# Side-chain recognition between a nanobody and a DUF952 protein

The target, a DUF952 domain-containing protein from Streptomyces: MLFHVVPLDDWLHAPDRPYAPRALAEEGFIPCTADEELALAVADAHFRDAVGPVMALMIDERRLDARVCWEPAPRIHGRVNRSAVAGMLEVRRDADGRAVEFALWS

The starting nanobody, numbered sequentially rather than by an antibody scheme: QVQLQESGGGLVQAGGSLRLSCAASGRTSGTFAMAWFRQTPGKEREFVAAITLPGGSTLYADSVKGRLTISRGNAKNTVSLQMNVLKPDDTAVYYCAAFNLVGDIRFIYWGQGTQVTVSS

Predicted complex (target, then binder):
């Protein structure tokens, strides 16, 4: 299972097409983490100023069309087909924008 | 696989209020967000507001911020749009949408729409 942190606005953009974040165009890959604790840390480190909800995509490599490289950390070398996302976690941020936990489904 | 039913549209005078509701049914286990869009004739659908189902976090278009409020309803997979201080420019067909985890086949499901008319 791969985890990728994304603003909800970006995930909903161009919904009829595979997901292609700016990082893919700029760096040639989509950065991921191997577990949800690391994904929360990424949200805390890099998404404090994000406008709107911040999500962590749970990406199933077995459903993913693009190639994954695992070293030094998981990276997706292509667009993410929407069907590869098996789950979604919502980051709860405090008043200072710090990522505190994943929201419980209610 | 997801059916959406909007309600609450109608005719209202400028400065008035309306509350729209949308209920999702069918295979809703993969729905992670619900949203409202609106469309006037001859224009593309315009994003209005979205709410996440896990945490209830919201996202608004700048044009409606402060006047329109999206919230989760009392029933599971139900959302409402409280519309205050309505203007003639808010006249449109309002569509409910459900965003899903399920495959490339259907990322979005749409409701049939409900007409909102704001008279001056």
């Amino acid at each position: 299972m791969l985890f990728h942190v994304v603003p909800l606005d970006d995930w909903l953009h161009a919904p009829d097409r595979p997901y292609a974040p700016r990082a893919l165009a700029e760096e040639g890959f989509i950065p991921c983490t191997a577990d949800e604790e690391l994904a929360l840390a990424v949200a805390d480190a890099h998404f404090r100023d994000a406008v709107g909800p911040v999500m962590a995509l749970m990406i199933d490599e077995r459903r993913l069309d693009a190639r994954v490289c695992w070293e030094p950390a998981p990276r997706i070398h292509g667009r993410v087909n929407r069907s590869a996302v098996a789950g979604m976690l919502e980051v709860r941020r405090d008043a200072d924008g710090r990522a505190v936990e994943f929201a419980l489904w209610s | 696989q997801v059916q959406l039913q909007e309600s609450g549209g109608g005719l209202v005078q400028a400065g008035g209020s309306l509350r729209l509701s949308c209920a999702a049914s069918g295979r809703t286990s993969g729905t992670f967000a619900m949203a409202w869009f609106r469309q006037t004739p001859g224009k593309e659908r315009e994003f209005v507001a979205a709410i996440t189902l896990p945490g209830g976090s919201t996202l608004y278009a700048d044009s409606v911020k402060g006047r329109l409020t999206i919230s989760r309803g009392n029933a599971k997979n139900t959302v409402s749009l409280q519309m205050n201080v309505l203007k003639p420019d808010d006249t449109a067909v309002y569509y409910c949408a459900a965003f899903n985890l399920v495959g490339d086949i259907r990322f979005i499901y749409w409701g049939q729409g409900t007409q909102v008319t704001v008279s001056s």

All structures and binding effects described here were predicted by computation, and none was measured.

(1) The F32Y+P54I mutant was predicted to bind far better than the starting design. In CDR1, F32 had rested against target W11, L12 and M88. Y32 hydrogen-bonded to target W11 and packed against M88 and W105, while binder F107 lost its contact with W11. In CDR2, P54 had touched only target W105, whereas I54 also reached M88, E90 and A103 and made a backbone hydrogen bond to S106. Both the added hydroxyl and the larger aliphatic surface plausibly helped, but their shares could not be separated. This mutant became the reference, the design on which further swaps were made and judged.

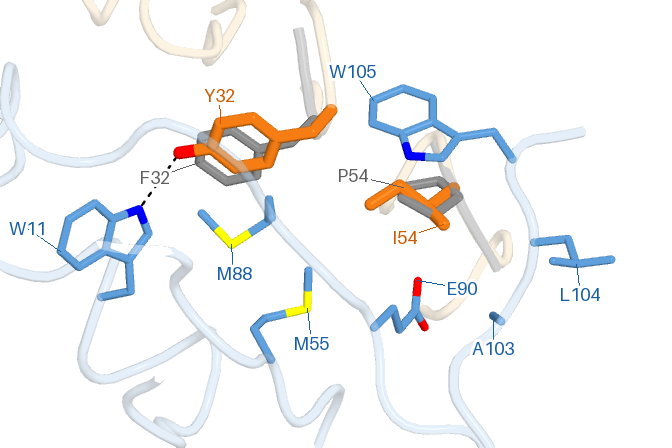
F32Y+P54I, with old side chains in gray, new ones in orange, and target residues including W11, M88, E90 and W105 in blue. These views use one predicted model apiece and draw its polar contacts as dashes; the description keeps to bonds found in a majority of the models.

(2) Versus the reference, F107L was predicted to be the weaker binder. In CDR3, F107 had lain against target R82. Leucine kept that contact and added target S83, and binder Y32 gained packing against target W11. A flat ring may suit the arginine better than a branched side chain does, even one that touches more neighbors.

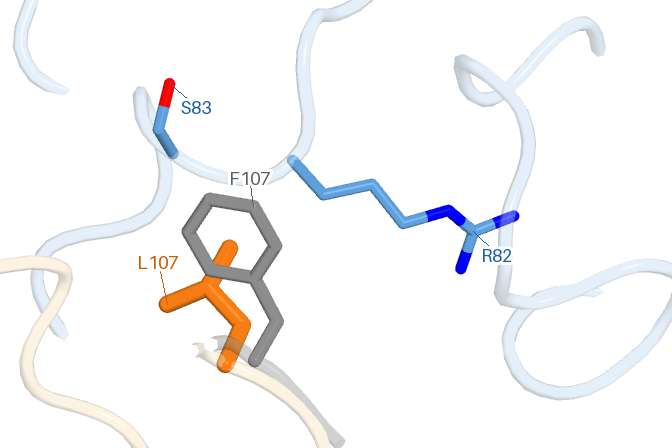
F107L beside target R82 and S83.

(3) The computed binding outcome for Y32F+I108A was a loss. F32 returned to target W11, L12 and M88, giving up the hydrogen bond to W11 and the contact with W105. In CDR3, I108 had packed against target P15, which the short alanine scarcely reached. Either the missing hydroxyl or the lost nonpolar contact could have been responsible.

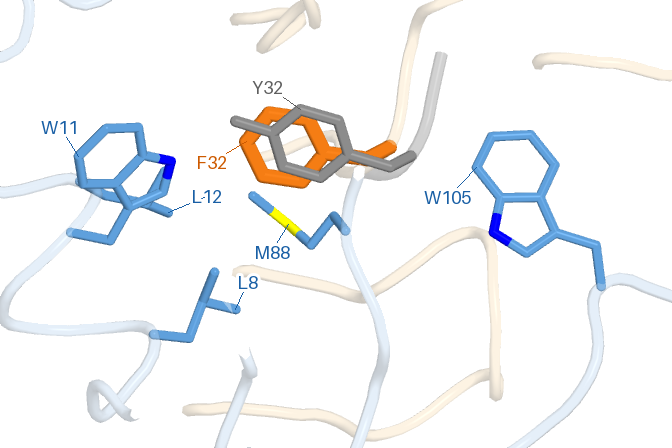
Y32F among target L8, W11, L12, M88 and W105.

(4) The predicted effect of Y32D on binding was strongly negative. Aspartate held no lasting contact with the target, so the hydrogen bond to W11 and the packing on M88 and W105 disappeared, and the nanobody adopted a different pose. A short, charged side chain is costly to strip of water and was probably a poor substitute for a ring on this nonpolar patch.

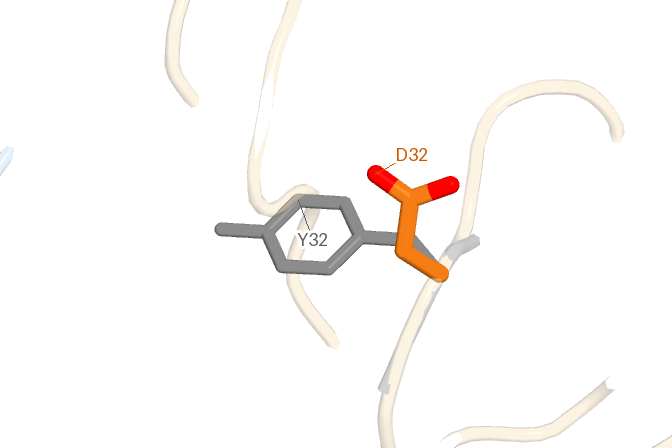
Y32D, with the old binder laid onto the new pose and no target residue near enough to be drawn.

(5) The L53N mutant was predicted to bind worse than the reference. L53 in CDR2 had only grazed target S106, and asparagine found no steady partner. Binder R72 lost its hydrogen bond to target S106. Meanwhile the framework gained contacts: F37 with target P15, F47 with target L12, and a salt bridge from E44 to target R17. These mixed changes did not clearly explain the result.

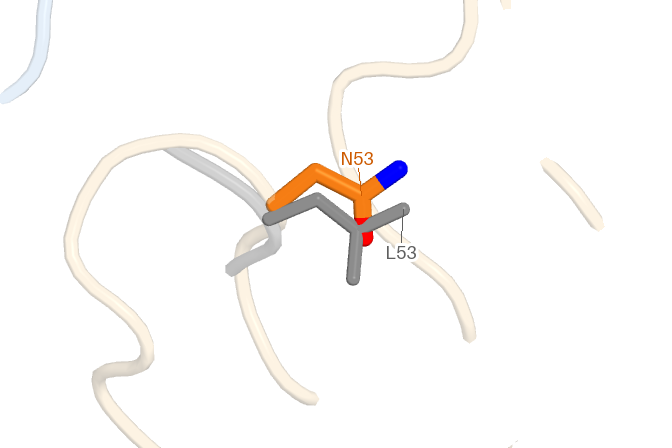
L53N, with no target residue near enough to be drawn.

(6) Against the reference, S29I+T52N was computed to be much the weaker binder, and it could not be placed reliably on the target. S29 in CDR1 had merely brushed target W105, but T52 in CDR2 had packed against target P53 and E90 and hydrogen-bonded to E90. Asparagine lacks threonine's methyl group and holds its polar atoms farther out. That made T52N the likelier cause, although the swaps were not tested apart.

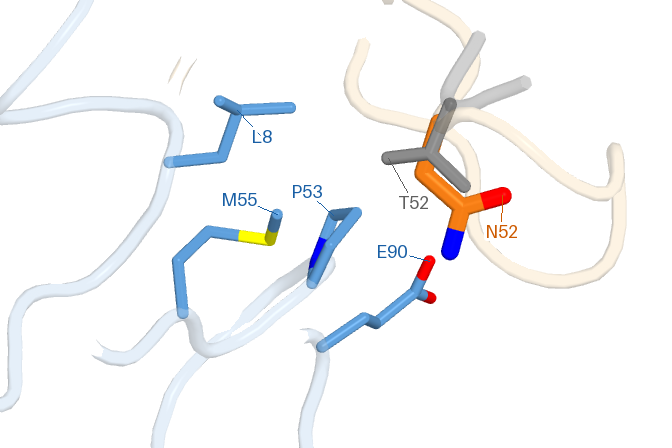
T52N, with the mutant laid onto the earlier design's pose, near target L8, P53, M55 and E90.

(7) For Y32F+V102P, the modelled outcome was a loss of binding. F32 packed against target W11, L12, M88 and W105 but lacked the hydrogen bond to W11. In CDR3, V102 had skimmed target R63, S83 and V85, whereas proline settled against R82, S83 and V85. Binder I54 lost its backbone bond to target S106. The added packing apparently failed to offset the missing hydrogen bonds, or proline may have constrained the loop unfavorably.

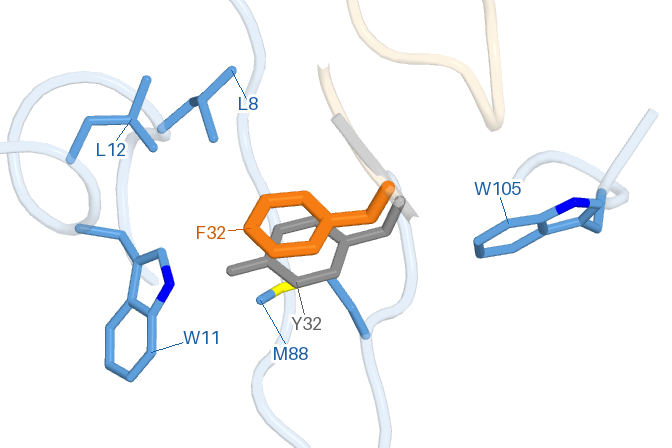
Y32F with target L8, W11, L12, M88 and W105.

(8) I54V had a strongly negative effect on predicted binding. Valine retained target A103 and W105 but lost M88, E90 and the backbone bond to S106. Binder R72 also lost its bond to target S106, while binder Y32 gained packing on target W11. Valine is only one carbon smaller than isoleucine, so the size of the penalty suggested that reach mattered here as well as nonpolar character.

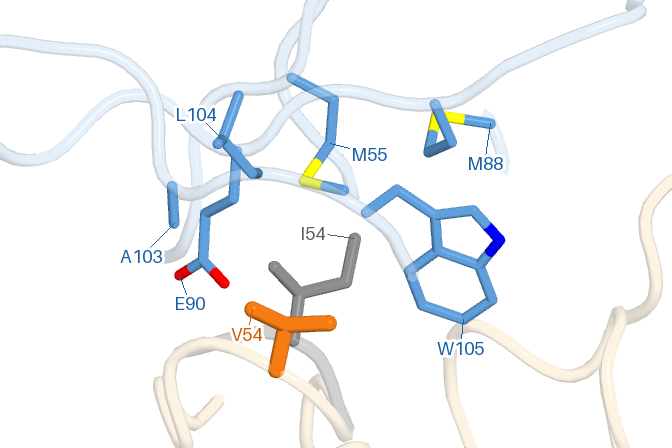
I54V among target M55, M88, E90, A103, L104 and W105.

(9) The V102I mutant was expected to bind the target less well. Valine had made glancing contact with target R63, S83 and V85, and isoleucine touched R63 and A86 just as lightly. Binder I54 and R72 both lost their hydrogen bonds to target S106. The extra carbon bought no firm packing and may have shifted the nanobody, though the local contacts offered little explanation.

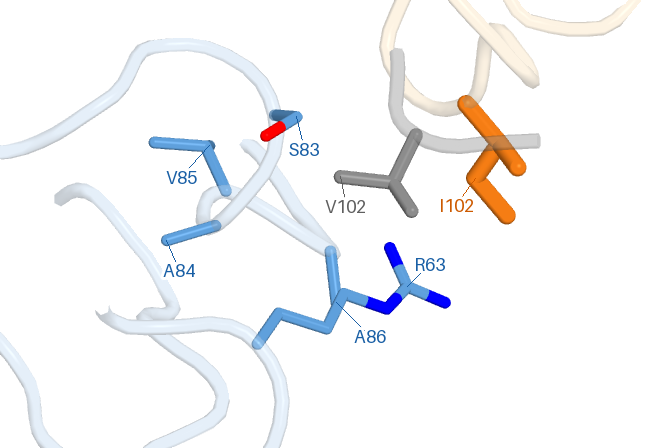
V102I near target R63, S83, V85 and A86.

(10) Compared with the reference, Y32L+F107M was predicted to be a far weaker binder, and no dependable pose emerged. Y32 had engaged target W11, M88 and W105, and F107 had rested on target R82. Both replacements were nonpolar but lacked a ring, and leucine also lacked the hydroxyl. Hydrophobicity alone seemed insufficient at one or both sites.

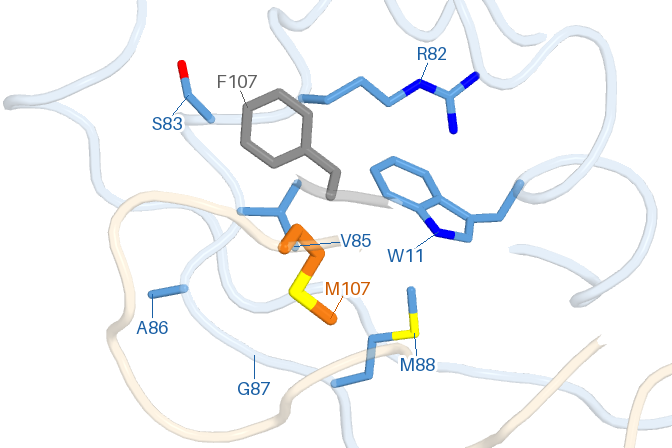
F107M with nearby target residues, including W11, R82, S83 and M88.

(11) The computed outcome for Y32F+T52V was a large loss, with the binding pose left uncertain. Y32 had hydrogen-bonded to target W11, and T52 to target E90. Each swap roughly preserved shape while removing a hydroxyl, which pointed to the value of those bonds. Valine may also have left the target's carboxylate against a surface unable to donate a hydrogen bond.

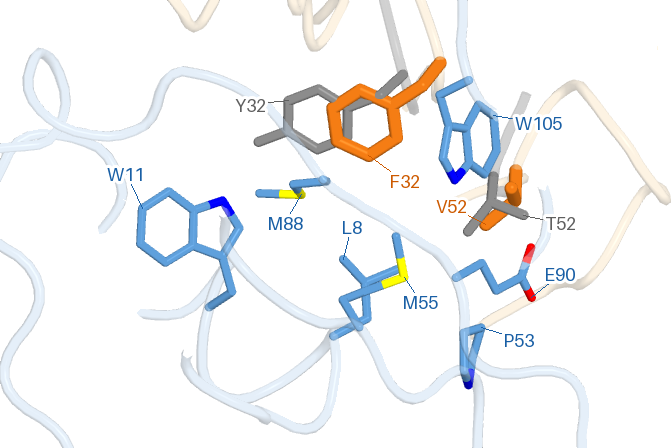
Y32F+T52V with target residues including W11, P53, M88, E90 and W105.

(12) The effect of G55L on predicted binding was positive. G55 in CDR2 had offered only a backbone hydrogen bond to target E90. Leucine preserved it and added packing against target E90, R92 and A103, probably exploiting the alanine and the nonpolar stems of the charged side chains. Binder Y32 also gained packing on target W11. Binder I54 and R72 lost their bonds to target S106, so those bonds appeared dispensable. This mutant became the reference.

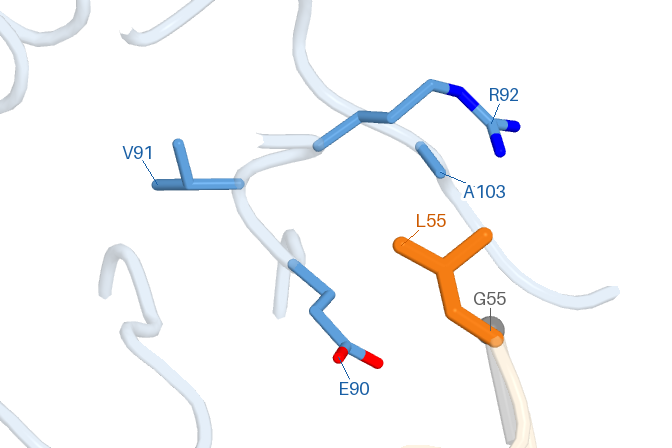
G55L beside target E90, V91, R92 and A103.

(13) The T52K+I108V mutant was predicted to bind far worse, and its position on the target was unresolved. T52 had fitted against target P53 and E90, and I108 against target P15 and D16. Lysine might seem a natural partner for the glutamate, but it was probably too long for the space where threonine had made its hydrogen bond. Shortening binder residue 108 may have added to the loss.

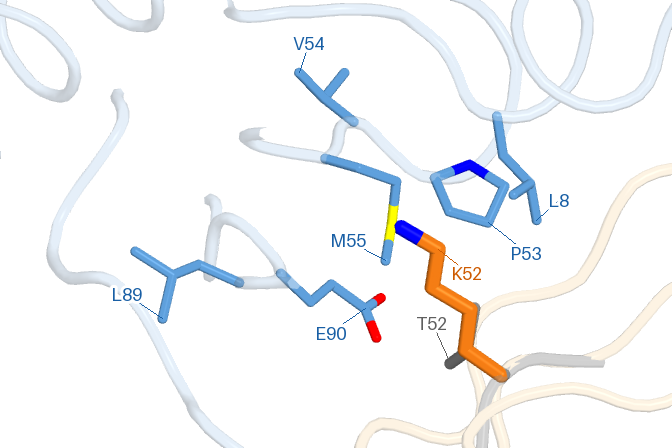
T52K, with the mutant laid onto the earlier design's pose, near target residues including P53, M55 and E90.

(14) Versus the reference, F99W+L101Y was modelled as much the weaker binder. In CDR3, F99 had spanned target L12 and P15, but tryptophan kept only L12. L101 had covered target G87, M88 and W105, and tyrosine exchanged W105 for A86. Binder L59 also lost contact with target L8. One or both of the bulkier side chains may have kept the loop from seating closely.

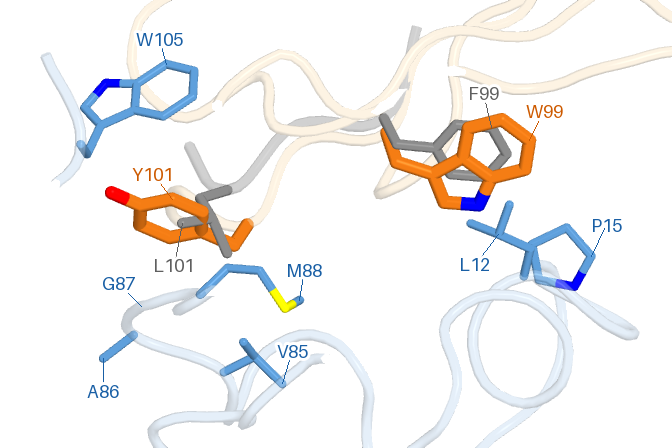
F99W+L101Y with target residues including L12, P15, A86, M88 and W105.

(15) The predicted binding outcome for L53F+I54R was a loss. L53 had lacked a steady partner, and phenylalanine reached target W105. Arginine at 54 kept target A103 and W105 and hydrogen-bonded to the backbone of L104, but gave up isoleucine's packing on E90 and formed no salt bridge with it. Binder L55 lost its backbone bond to that same glutamate. The looser hold on target E90 may have outweighed the new contacts.

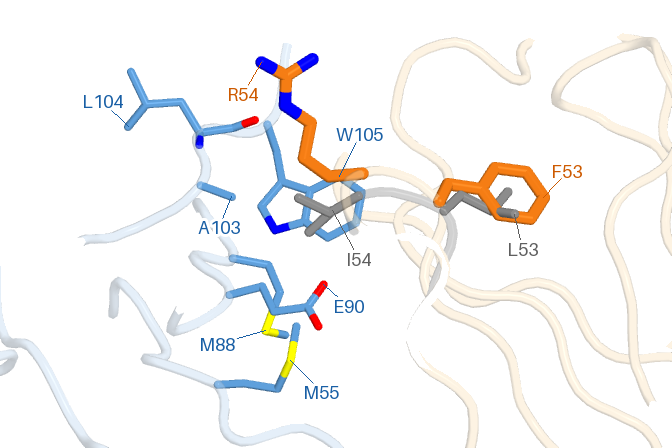
L53F+I54R with target residues including E90, A103, L104 and W105.

(16) The computed effect of I105D+F107Y on binding was positive. Neither isoleucine nor aspartate at CDR3 position 105 touched the target steadily. F107 had contacted target R82 and S83, and tyrosine retained only R82. Binder E44 gained a salt bridge to target R17, while binder Y32 and L101 lost packing on target W11 and M88, respectively. The bridge may have helped, but it had also appeared with the unfavorable L53N, so the contacts left the gain largely unexplained. Both swaps were kept, though neither could be credited alone.

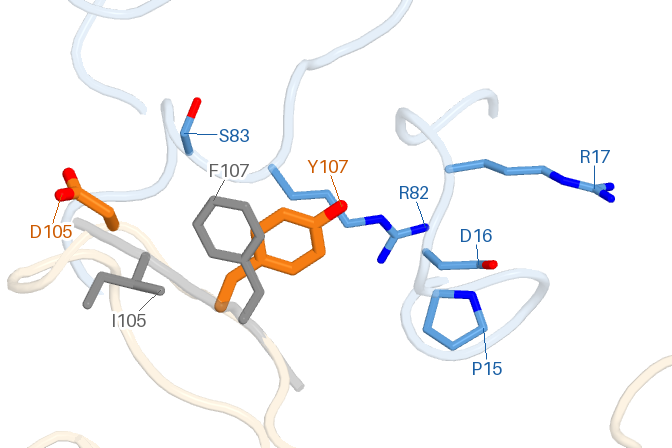
I105D+F107Y with target P15, D16, R17, R82 and S83.

The best design overall carried F32Y+P54I+G55L+I105D+F107Y and was predicted, with a confidently modelled interface, to bind far better than the start: QVQLQESGGGLVQAGGSLRLSCAASGRTSGTYAMAWFRQTPGKEREFVAAITLILGSTLYADSVKGRLTISRGNAKNTVSLQMNVLKPDDTAVYYCAAFNLVGDDRYIYWGQGTQVTVSS

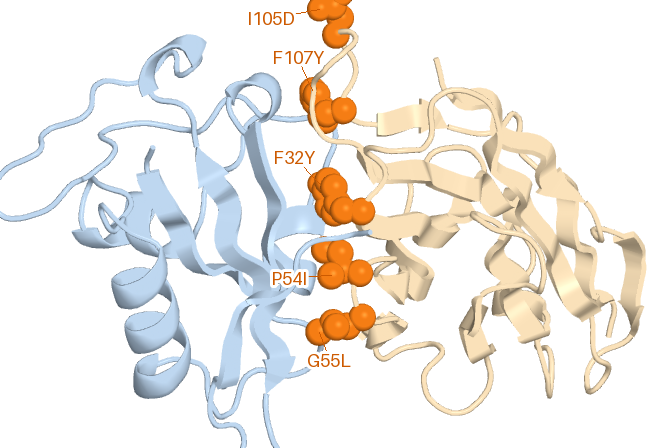
The final complex, with the target in pale blue, the binder in pale orange, and side chains that differ from the start as orange spheres.

The predictions favored a binder that surrounded target E90 with hydrogen bonds and close packing. Binder T52, S57 and the backbone of residue 55 supplied the bonds, while I54 and L55 spread aliphatic surface over the neighboring target residues R92, A103 and W105. At binder position 32 they favored tyrosine, able both to hydrogen-bond to target W11 and to cover M88 and W105. In CDR3, the preferred arrangement placed F99 on target L12 and P15, L101 on target G87 and W105, an aromatic ring at 107 on target R82, and I108 on target P15.

Single swaps argued against aspartate at binder position 32, asparagine at 53, valine at 54, isoleucine at 102 and leucine at 107. Paired swaps argued, less directly, against replacing T52, removing the Y32 hydroxyl, enlarging residues 99 and 101, or shortening residue 108. New contacts alone did not ensure better predicted binding, and the clearest gain from a single swap came with added packing that left the hydrogen bonds to target E90 intact.